# Swapping side chains on a minibinder against an iron-sulfur flavoprotein

A methionine, flexible and oily, sits near the end of a helix in the target, an iron-sulfur flavoprotein, with charged side chains and loops around it. This run tested swaps in a 68-residue minibinder against that protein. Every gain, loss and unchanged result reported here is a computed estimate, as is every structure, and none was measured.

Target sequence: MKILGISGSPKQEGNNETIIKNVLEVAKSKGFETDSIMISQKKIAPCIACGTCARGEKCPINDDMQEVYGKLVEADAIVFSTPVYFGGMTAQLKALFDRSVLLRRQGFQLRGKFGAVMAVGGSRNGGQEKTIQNVHDCMMVHGMIPVGDGAHFGGIALKPVDDDEIGMKTVIDTIENLCATLKKNEL

Starting binder: MGELKEIYEEIARLLLDNGIEKDDENYQLAEFLYEGIVKMYKMGVATFGQALYLMNKLRAEMRWVVSQ

The predicted pose of the binder on its target:
């Protein structure tokens, strides 16, 4: 089974990319194959509402989203990490979600995949939970099933994440619960 | 368990009352997510509170769906 990690942060090697690297190392230690998308390294334009994918055709925007579709479909589970940007996820992550409508329109290709969400804020109660709920909404319209850490609804971290022992415990618990969910679901 | 089912029955009634029948992709989505949420709870990977949270999110999503 393969777990895909996606950082929605525009900042290279920042807190969210650190989180994705850490959660994918946990997944590897549990026997999963891993892959990653660091949105900071991709050009993904916003959806232009052309309707082309509703007709069964490829998205006409020729950018890095074209390679992202395959990674989303191939993964058995997907983990997202986003900073809290102005009350929600980043515009970059939302553009990916908007462009992903192709996968719903063309056969609900993400339906039944489990997933989890991590959010990084500037304060302990700095909108991480609301941001996680944003991403949950996008996941659920795809038919994905969100998994939390047993006490919270996902990973809730404070920047810099390297110094956030409390928040990073919620991140690790979330990825461990996702891995356990995937293994129990195989039975 | 009764509470999760009651929320799902409310969602199903909402969809049917707004012309979204059982063969509609949105009805099928609601049913699939409900079954997945219940499965996570029965497997012990989600607490009752987490399952309830997800059911409330599902209800909110379906209210949005019927408002379109």
């Amino acid at each position: 089974m393969k777990i895909l990690g996606i950082s929605g942060s525009p900042k290279q090697e920042g807190n969210n990319e650190t989180i994705i690297k850490n959660v994918l190392e946990v997944a590897k230690s549990k026997g999963f194959e891993t892959d990653s998308i660091m949105i900071s390294q991709k050009k993904i334009a916003p959806c232009i509402a052309c309707g082309t994918c509703a007709r069964g055709e490829k998205c006409p925007i020729n950018d890095d989203m074209q390679e992202v579709y395959g990674k989303l479909v191939e993964a058995d589970a997907i983990v997202f990490s986003t900073p809290v940007y102005f009350g929600g996820m980043t515009a970059q992550l939302k553009a990916l979600f908007d462009r992903s409508v192709l996968l719903r329109r063309q056969g609900f290709q993400l339906r039944g995949k489990f997933g989890a969400v991590m959010a990084v804020g500037g304060s302990r109660n700095g909108g991480q939970e609301k941001t996680i709920q944003n991403v949950h909404d996008c996941m659920m319209v795809h038919g994905m099933i969100p998994v939390g850490d047993g006490a919270h609804f996902g990973g809730i971290a404070l920047k810099p994440v390297d110094d956030d022992e409390i928040g990073m415990k919620t991140v690790i618990d979330t990825i461990e619960n996702l891995c356990a969910t995937l293994k129990k679901n195989e039975l | 368990m009764g509470e999760l089912k009651e929320i799902y029955e409310e969602i199903a009634r909402l969809l049917l009352d707004n012309g979204i029948e059982k063969d509609d992709e949105n009805y099928q989505l609601a049913e699939f997510l409900y079954e997945g949420i219940v499965k996570m709870y029965k497997m012990g990977v989600a607490t009752f509170g987490q399952a309830l949270y997800l059911m409330n999110k599902l209800r909110a999503e379906m209210r949005w769906v019927v408002s379109q």

In each round, a script altered the working design, meaning the best binder so far, and the variant was compared with it. All swaps were in the binder.

## Along the binder's second helix

Round 1 tried K42R, which was expected to make little difference. The swap preserved a positive charge on helix 2, and neither version could be placed reliably on the target. The starting binder remained the working design.

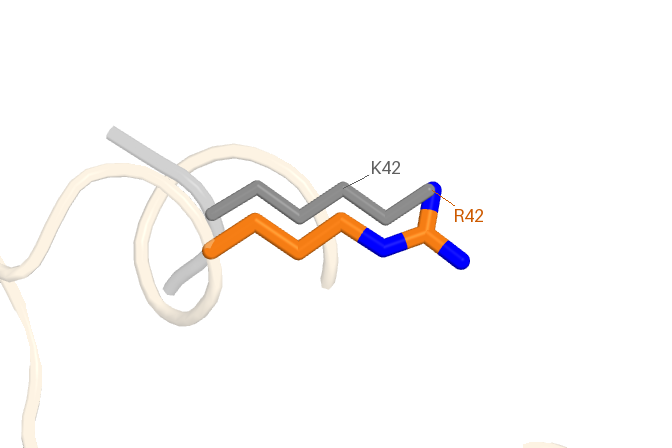
K42R, with no target residue near enough to draw; close-ups show old side chains in gray, new ones in orange and target residues in blue. Here and below, any dashes link polar atoms that lie close in one sampled model; the text counts only contacts that most of the models share.

In round 2, F32K was expected to hurt and was dropped. An aromatic ring on helix 2 gave way to a flexible, charged chain, but with neither design settled on the target, no contact could explain the loss.

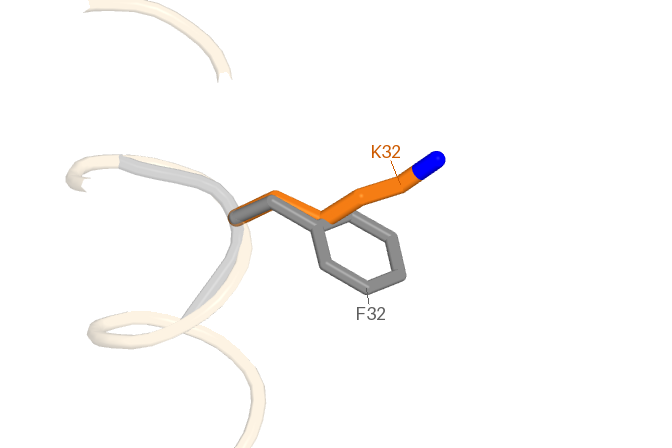
F32K, with the old binder laid onto the new pose and no target residue close enough to show.

Round 3 brought M40Y, expected to help greatly. The binder now took a definite position, with Y40 on helix 2 lying against target F114, I145, V147 and T181. A broad, rigid ring probably suited this largely nonpolar patch better than flexible methionine had. Y40 entered the working design.

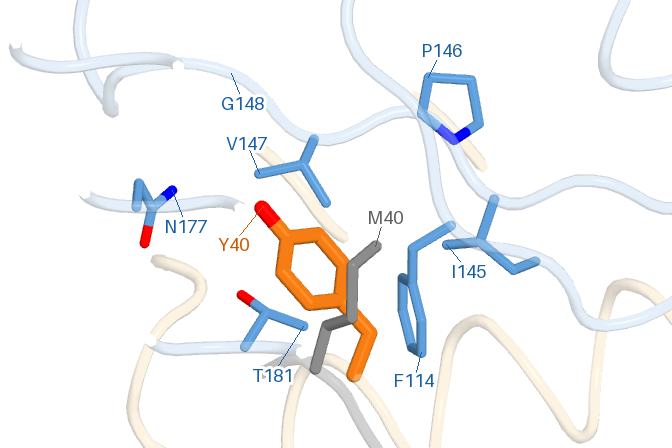
M40Y among target F114, I145, V147 and T181.

G36I, in round 4, was expected to hurt badly and was discarded. The binder's glycine had only grazed target I145, and with isoleucine the binder lost its defined placement. A side chain branched right beside the backbone may have been awkward where helix 2 ran close to the target.

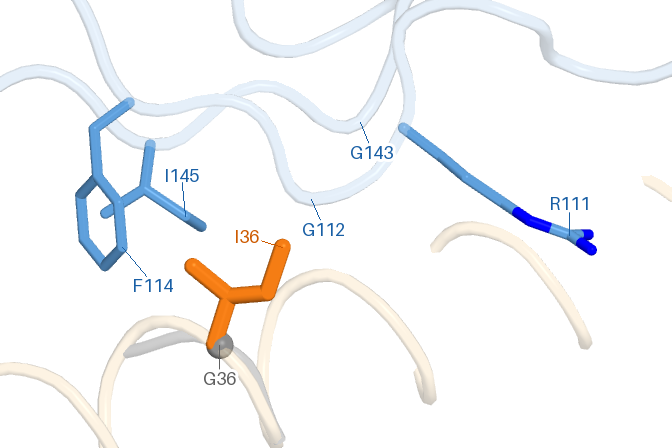
G36I laid onto the earlier pose, near target R111, G112, F114, G143 and I145.

Round 5 combined M43I/G44K/K57L/E61D, a set expected to hurt severely. Binder M43 had rested against target T181, K184 and N185, with a backbone hydrogen bond to K184, which the binder's loop residue G44 also brushed. On helix 3, K57 had formed a salt bridge with target D137 and leaned on M140, while binder E61 skimmed target V141. The variant had no dependable placement and was dropped. Losing the salt bridge was a plausible cost, though no swap was tested separately.

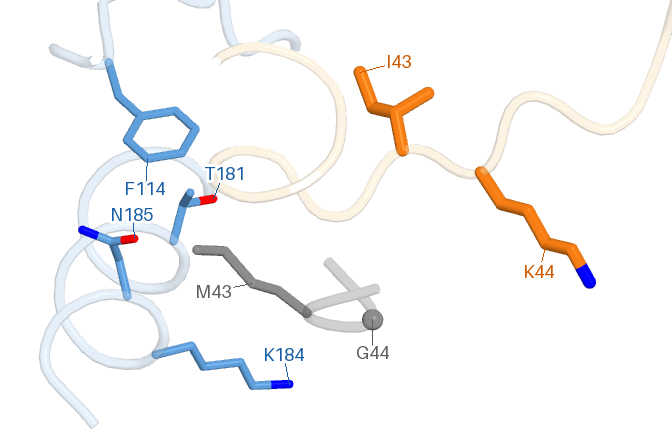
M43I/G44K laid onto the earlier pose, beside target F114, T181, K184 and N185.

Round 6 tested F32Y, which was expected to help. Both rings lay against target F108 and R111, so the contacts did not explain the gain. Tyrosine may have suited this partly polar edge by keeping the aromatic surface while adding a hydroxyl comfortable in water. Y32 was carried forward.

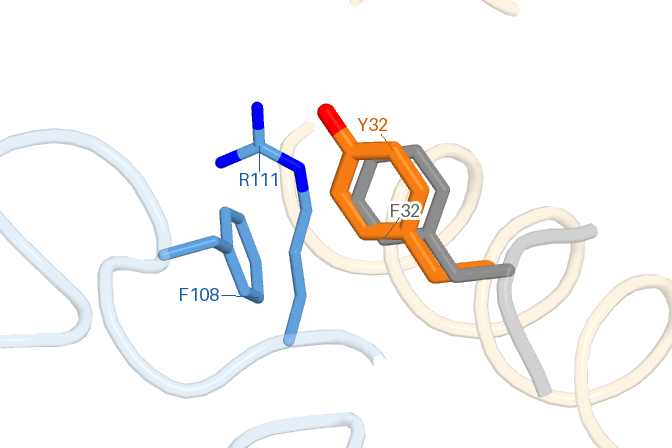
F32Y beside target F108 and R111.

## The two ends of the third helix

In round 7, E61Y was expected to hurt considerably. Tyrosine lay against target V141, as glutamate did in the working design. Elsewhere, binder Q50 gained a hydrogen bond to the backbone of target H152, but binder Y32 left target F108 and binder L54 left target M140. The ring may have shifted the binder at the expense of packing, and E61 stayed.

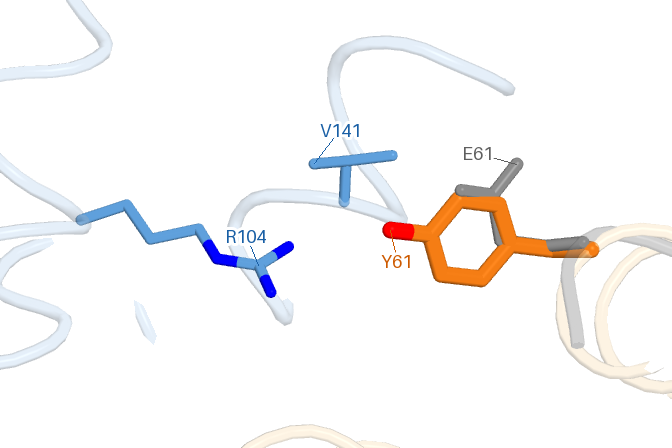
E61Y near target R104 and V141.

Round 8 made the swap Q50K, expected to hurt greatly. The glutamine had lightly touched target G148, D149, G150 and H152, whereas lysine brushed G148, H152 and F153 and formed no salt bridge with D149. Such faint contacts explained little, although a neutral amide, able both to donate and to accept hydrogen bonds, may have matched this loop's backbone better. Q50 was retained.

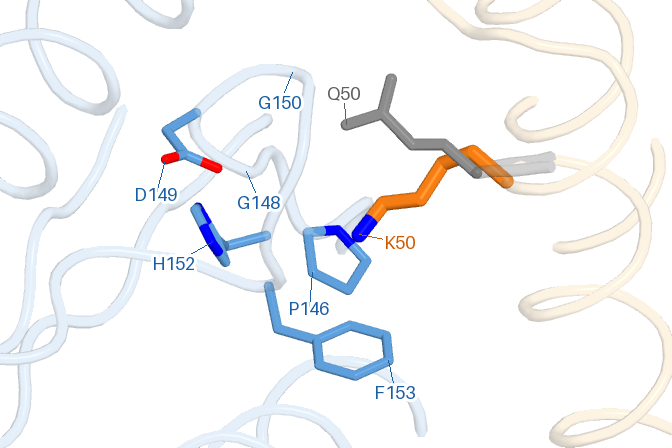
Q50K by the target loop containing G148, D149, G150, H152 and F153.

## Facing the target's central methionine

Q28R/L29F/L33P/Y40R, in round 9, was expected to hurt badly and was set aside. Binder Q28 had grazed target F108, binder L29 had met F108 and V141, and binder L33 had covered M140 and G143. Afterward, no reliable arrangement emerged. Proline could have disrupted helix 2, and arginine put a charge where Y40 had met a nonpolar patch, but their effects could not be separated.

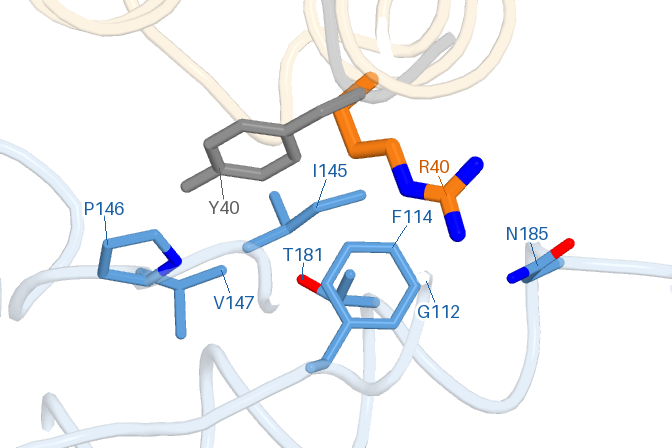
Y40R with target F114, I145, V147, T181 and N185.

Round 10 tried L33M alone, and it was expected to hurt severely. Leucine had fitted against target M140 and G143, while the methionine variant found no convincing placement. Since both side chains are hydrophobic, leucine's compact shape probably mattered here. The working design kept L33.

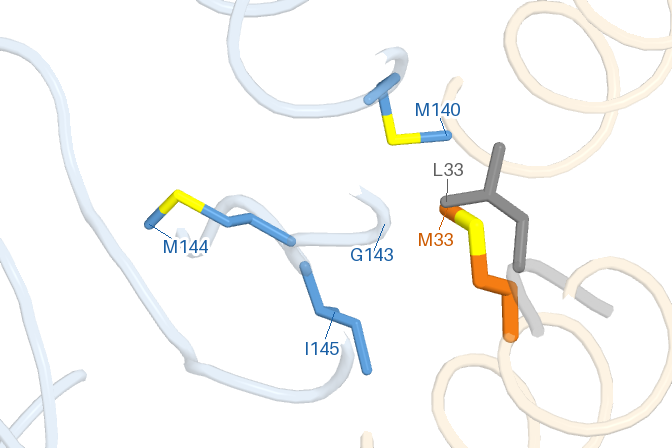
L33M facing target M140, G143, M144 and I145.

## Across both helices and their connecting loop

Round 11 introduced G36Q/A46Y/N56R/E61Y, together expected to help, and the set became part of the working design. Binder Q36 settled against target I145, which glycine had scarcely reached. In the binder's loop, where A46 had made no lasting contact, Y46 hydrogen-bonded to the backbone of target P146. Binder position 56 had no steady partner before or after. Binder Y61 kept the contact with target V141 and added a hydrogen bond to R104.

Other contacts rearranged too. Binder Y32 exchanged target F108 for G112, and binder Y40 lost V147 but hydrogen-bonded to target N185. Binder Q50 bonded to the backbone of target G150, while binder L29 left target V141. The new hydrogen bonds may have outweighed the lost packing, but no single swap could take the credit. E61Y alone had been unfavorable, so its companions apparently either changed its fit or covered its cost.

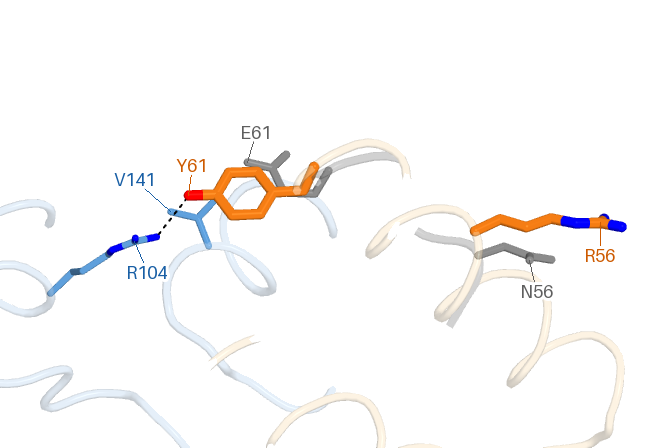
E61Y/N56R, with target R104 and V141.

In round 12, E25A/L54M/L58M/Y61L was expected to hurt and was not kept. Binder A25 still touched target F108 but lacked glutamate's salt bridge to R104. Binder L61 likewise kept target V141 but lacked tyrosine's hydrogen bond to R104. Binder M54 reached target M140 as well as P146, whereas binder M58 loosened leucine's contact with M140. The bond from binder Q50 to target G150 also went, as did the contact of binder K57 with target H136. Stripping polar partners from target R104 was one likely cost among several.

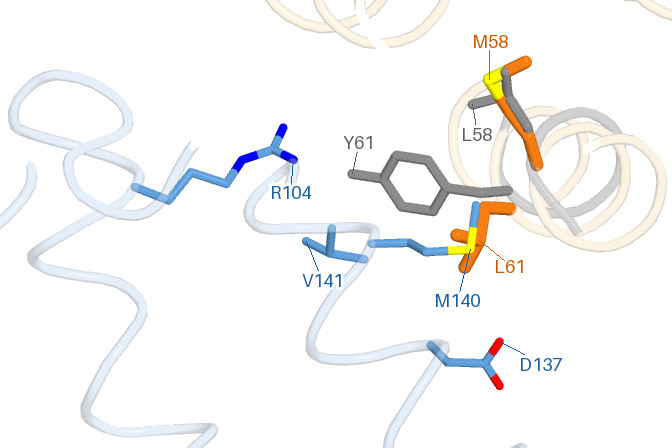
Y61L/L58M near target R104, D137, M140 and V141.

Q36M, in round 13, was expected to neither help nor hurt, so Q36 stayed. Both side chains lay against target I145, suggesting that the amide was dispensable. Neither branches next to the backbone, unlike the isoleucine of round 4, though that had been tested in an earlier design.

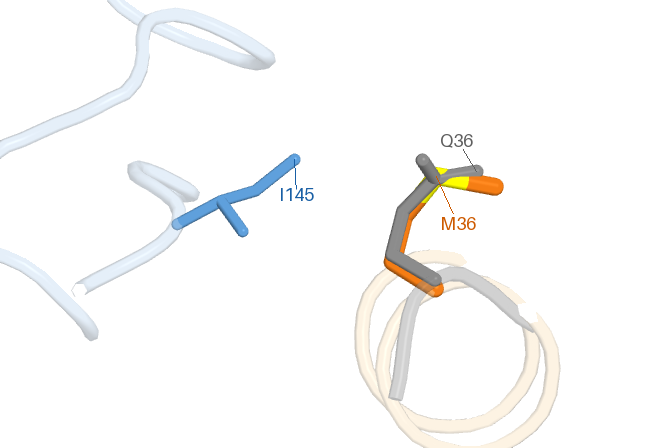
Q36M beside target I145.

Round 14 tested L54W, which was expected to hurt. On helix 3, tryptophan kept leucine's contact with target P146 and reached H136, but binder Y53 lost its own packing against that histidine. The large ring seemed to displace a neighbor, and L54 was retained.

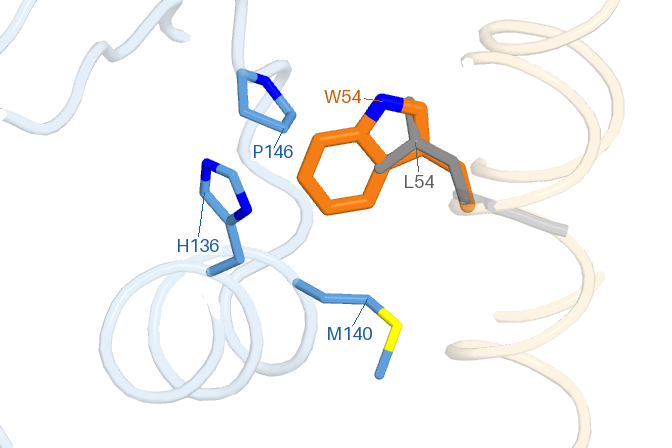
L54W among target H136, M140 and P146.

Round 15 combined Y32S/L33Q/Q36V/L54Y, expected to hurt greatly. Binder S32 only grazed target R111, where tyrosine had covered R111 and G112. Binder Q33 stayed against target M140 and G143 and added a hydrogen bond to the backbone of M144. Binder V36 and Y54 still met target I145 and P146, respectively, while binder K57 lost target M140. The added bond perhaps could not repay removing a ring and putting a polar group against methionine. The set was discarded.

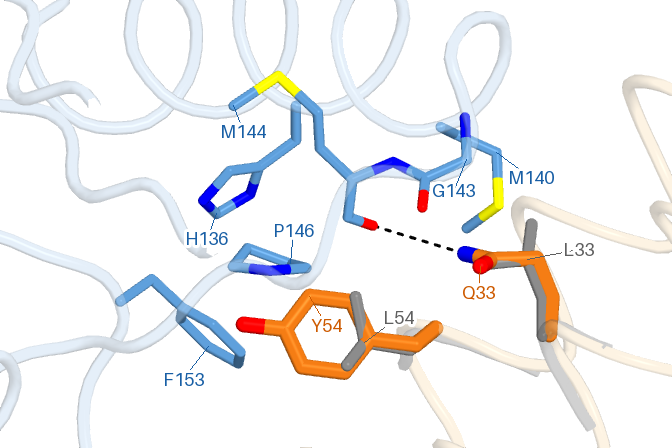
L33Q/L54Y with target M140, G143, M144 and P146.

In round 16, Y32W/L33D/Q50M/Y53M was expected to hurt, leaving the working design unchanged. Binder W32 kept tyrosine's partners and also met target G143, hydrogen-bonding to its backbone, but binder D33 only skimmed the patch that leucine had covered. Binder M50 traded hydrogen bonds to the backbone of target G150 and H152 for packing along P146, V147 and G148. Binder M53 kept target F153 but lost Q133 and H136, including the hydrogen bond to the histidine.

Meanwhile, binder L29 regained target V141, binder L54 moved from target P146 to M140, and binder K57 came away from target H136 and M140. Lost hydrogen bonds and a charge beside a nonpolar patch may have outweighed the new contacts.

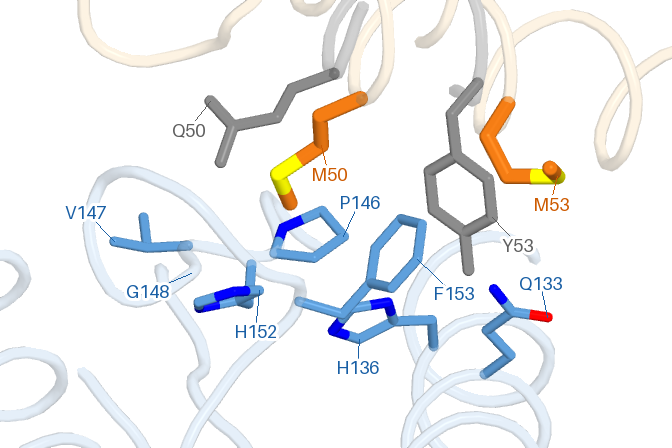
Q50M/Y53M near target Q133, H136, P146, H152 and F153.

## The assembled interface

The best design overall came from round 11 and carried F32Y/G36Q/M40Y/A46Y/N56R/E61Y. It was predicted to be far better than the starting binder, with a confidently modelled interface.

Final binder: MGELKEIYEEIARLLLDNGIEKDDENYQLAEYLYEQIVKYYKMGVYTFGQALYLMRKLRAYMRWVVSQ

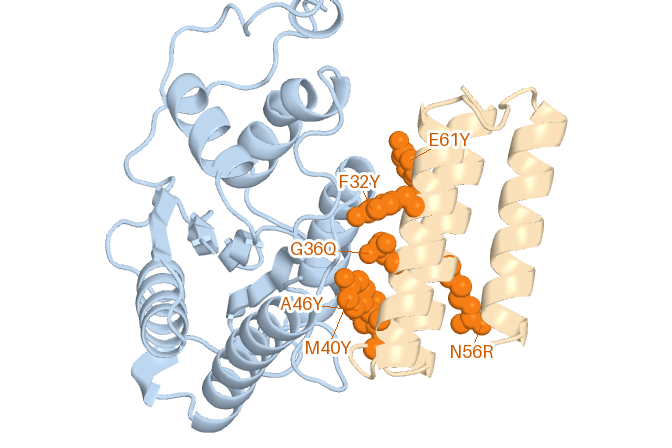
The final complex, with the target in pale blue, the binder in pale orange and side chains that differ from the start as orange spheres.

On binder helix 2, the predictions favored tyrosine at 40 against target F114 and I145, tyrosine at 32 beside target R111, and leucine at 33 over target M140 and G143. Single swaps supported each choice. Binder position 36 accepted glutamine or methionine against target I145.

Around that core, the predictions favored polar partners: binder Q50 and Y46 for the target's loop backbone, Y53 for target H136, K57 for target D137, and E25 and Y61 for target R104. Apart from Q50, these preferences rested on modelled contacts and grouped swaps, and Y61 was favored only in combination.

The predictions argued against lysine at binder positions 32 or 50, isoleucine at 36, tryptophan at 54, and even a conservative replacement of L33. They tended to favor close-fitting nonpolar side chains bordered by hydrogen bonds, with each new contact weighed against what its neighbors lost.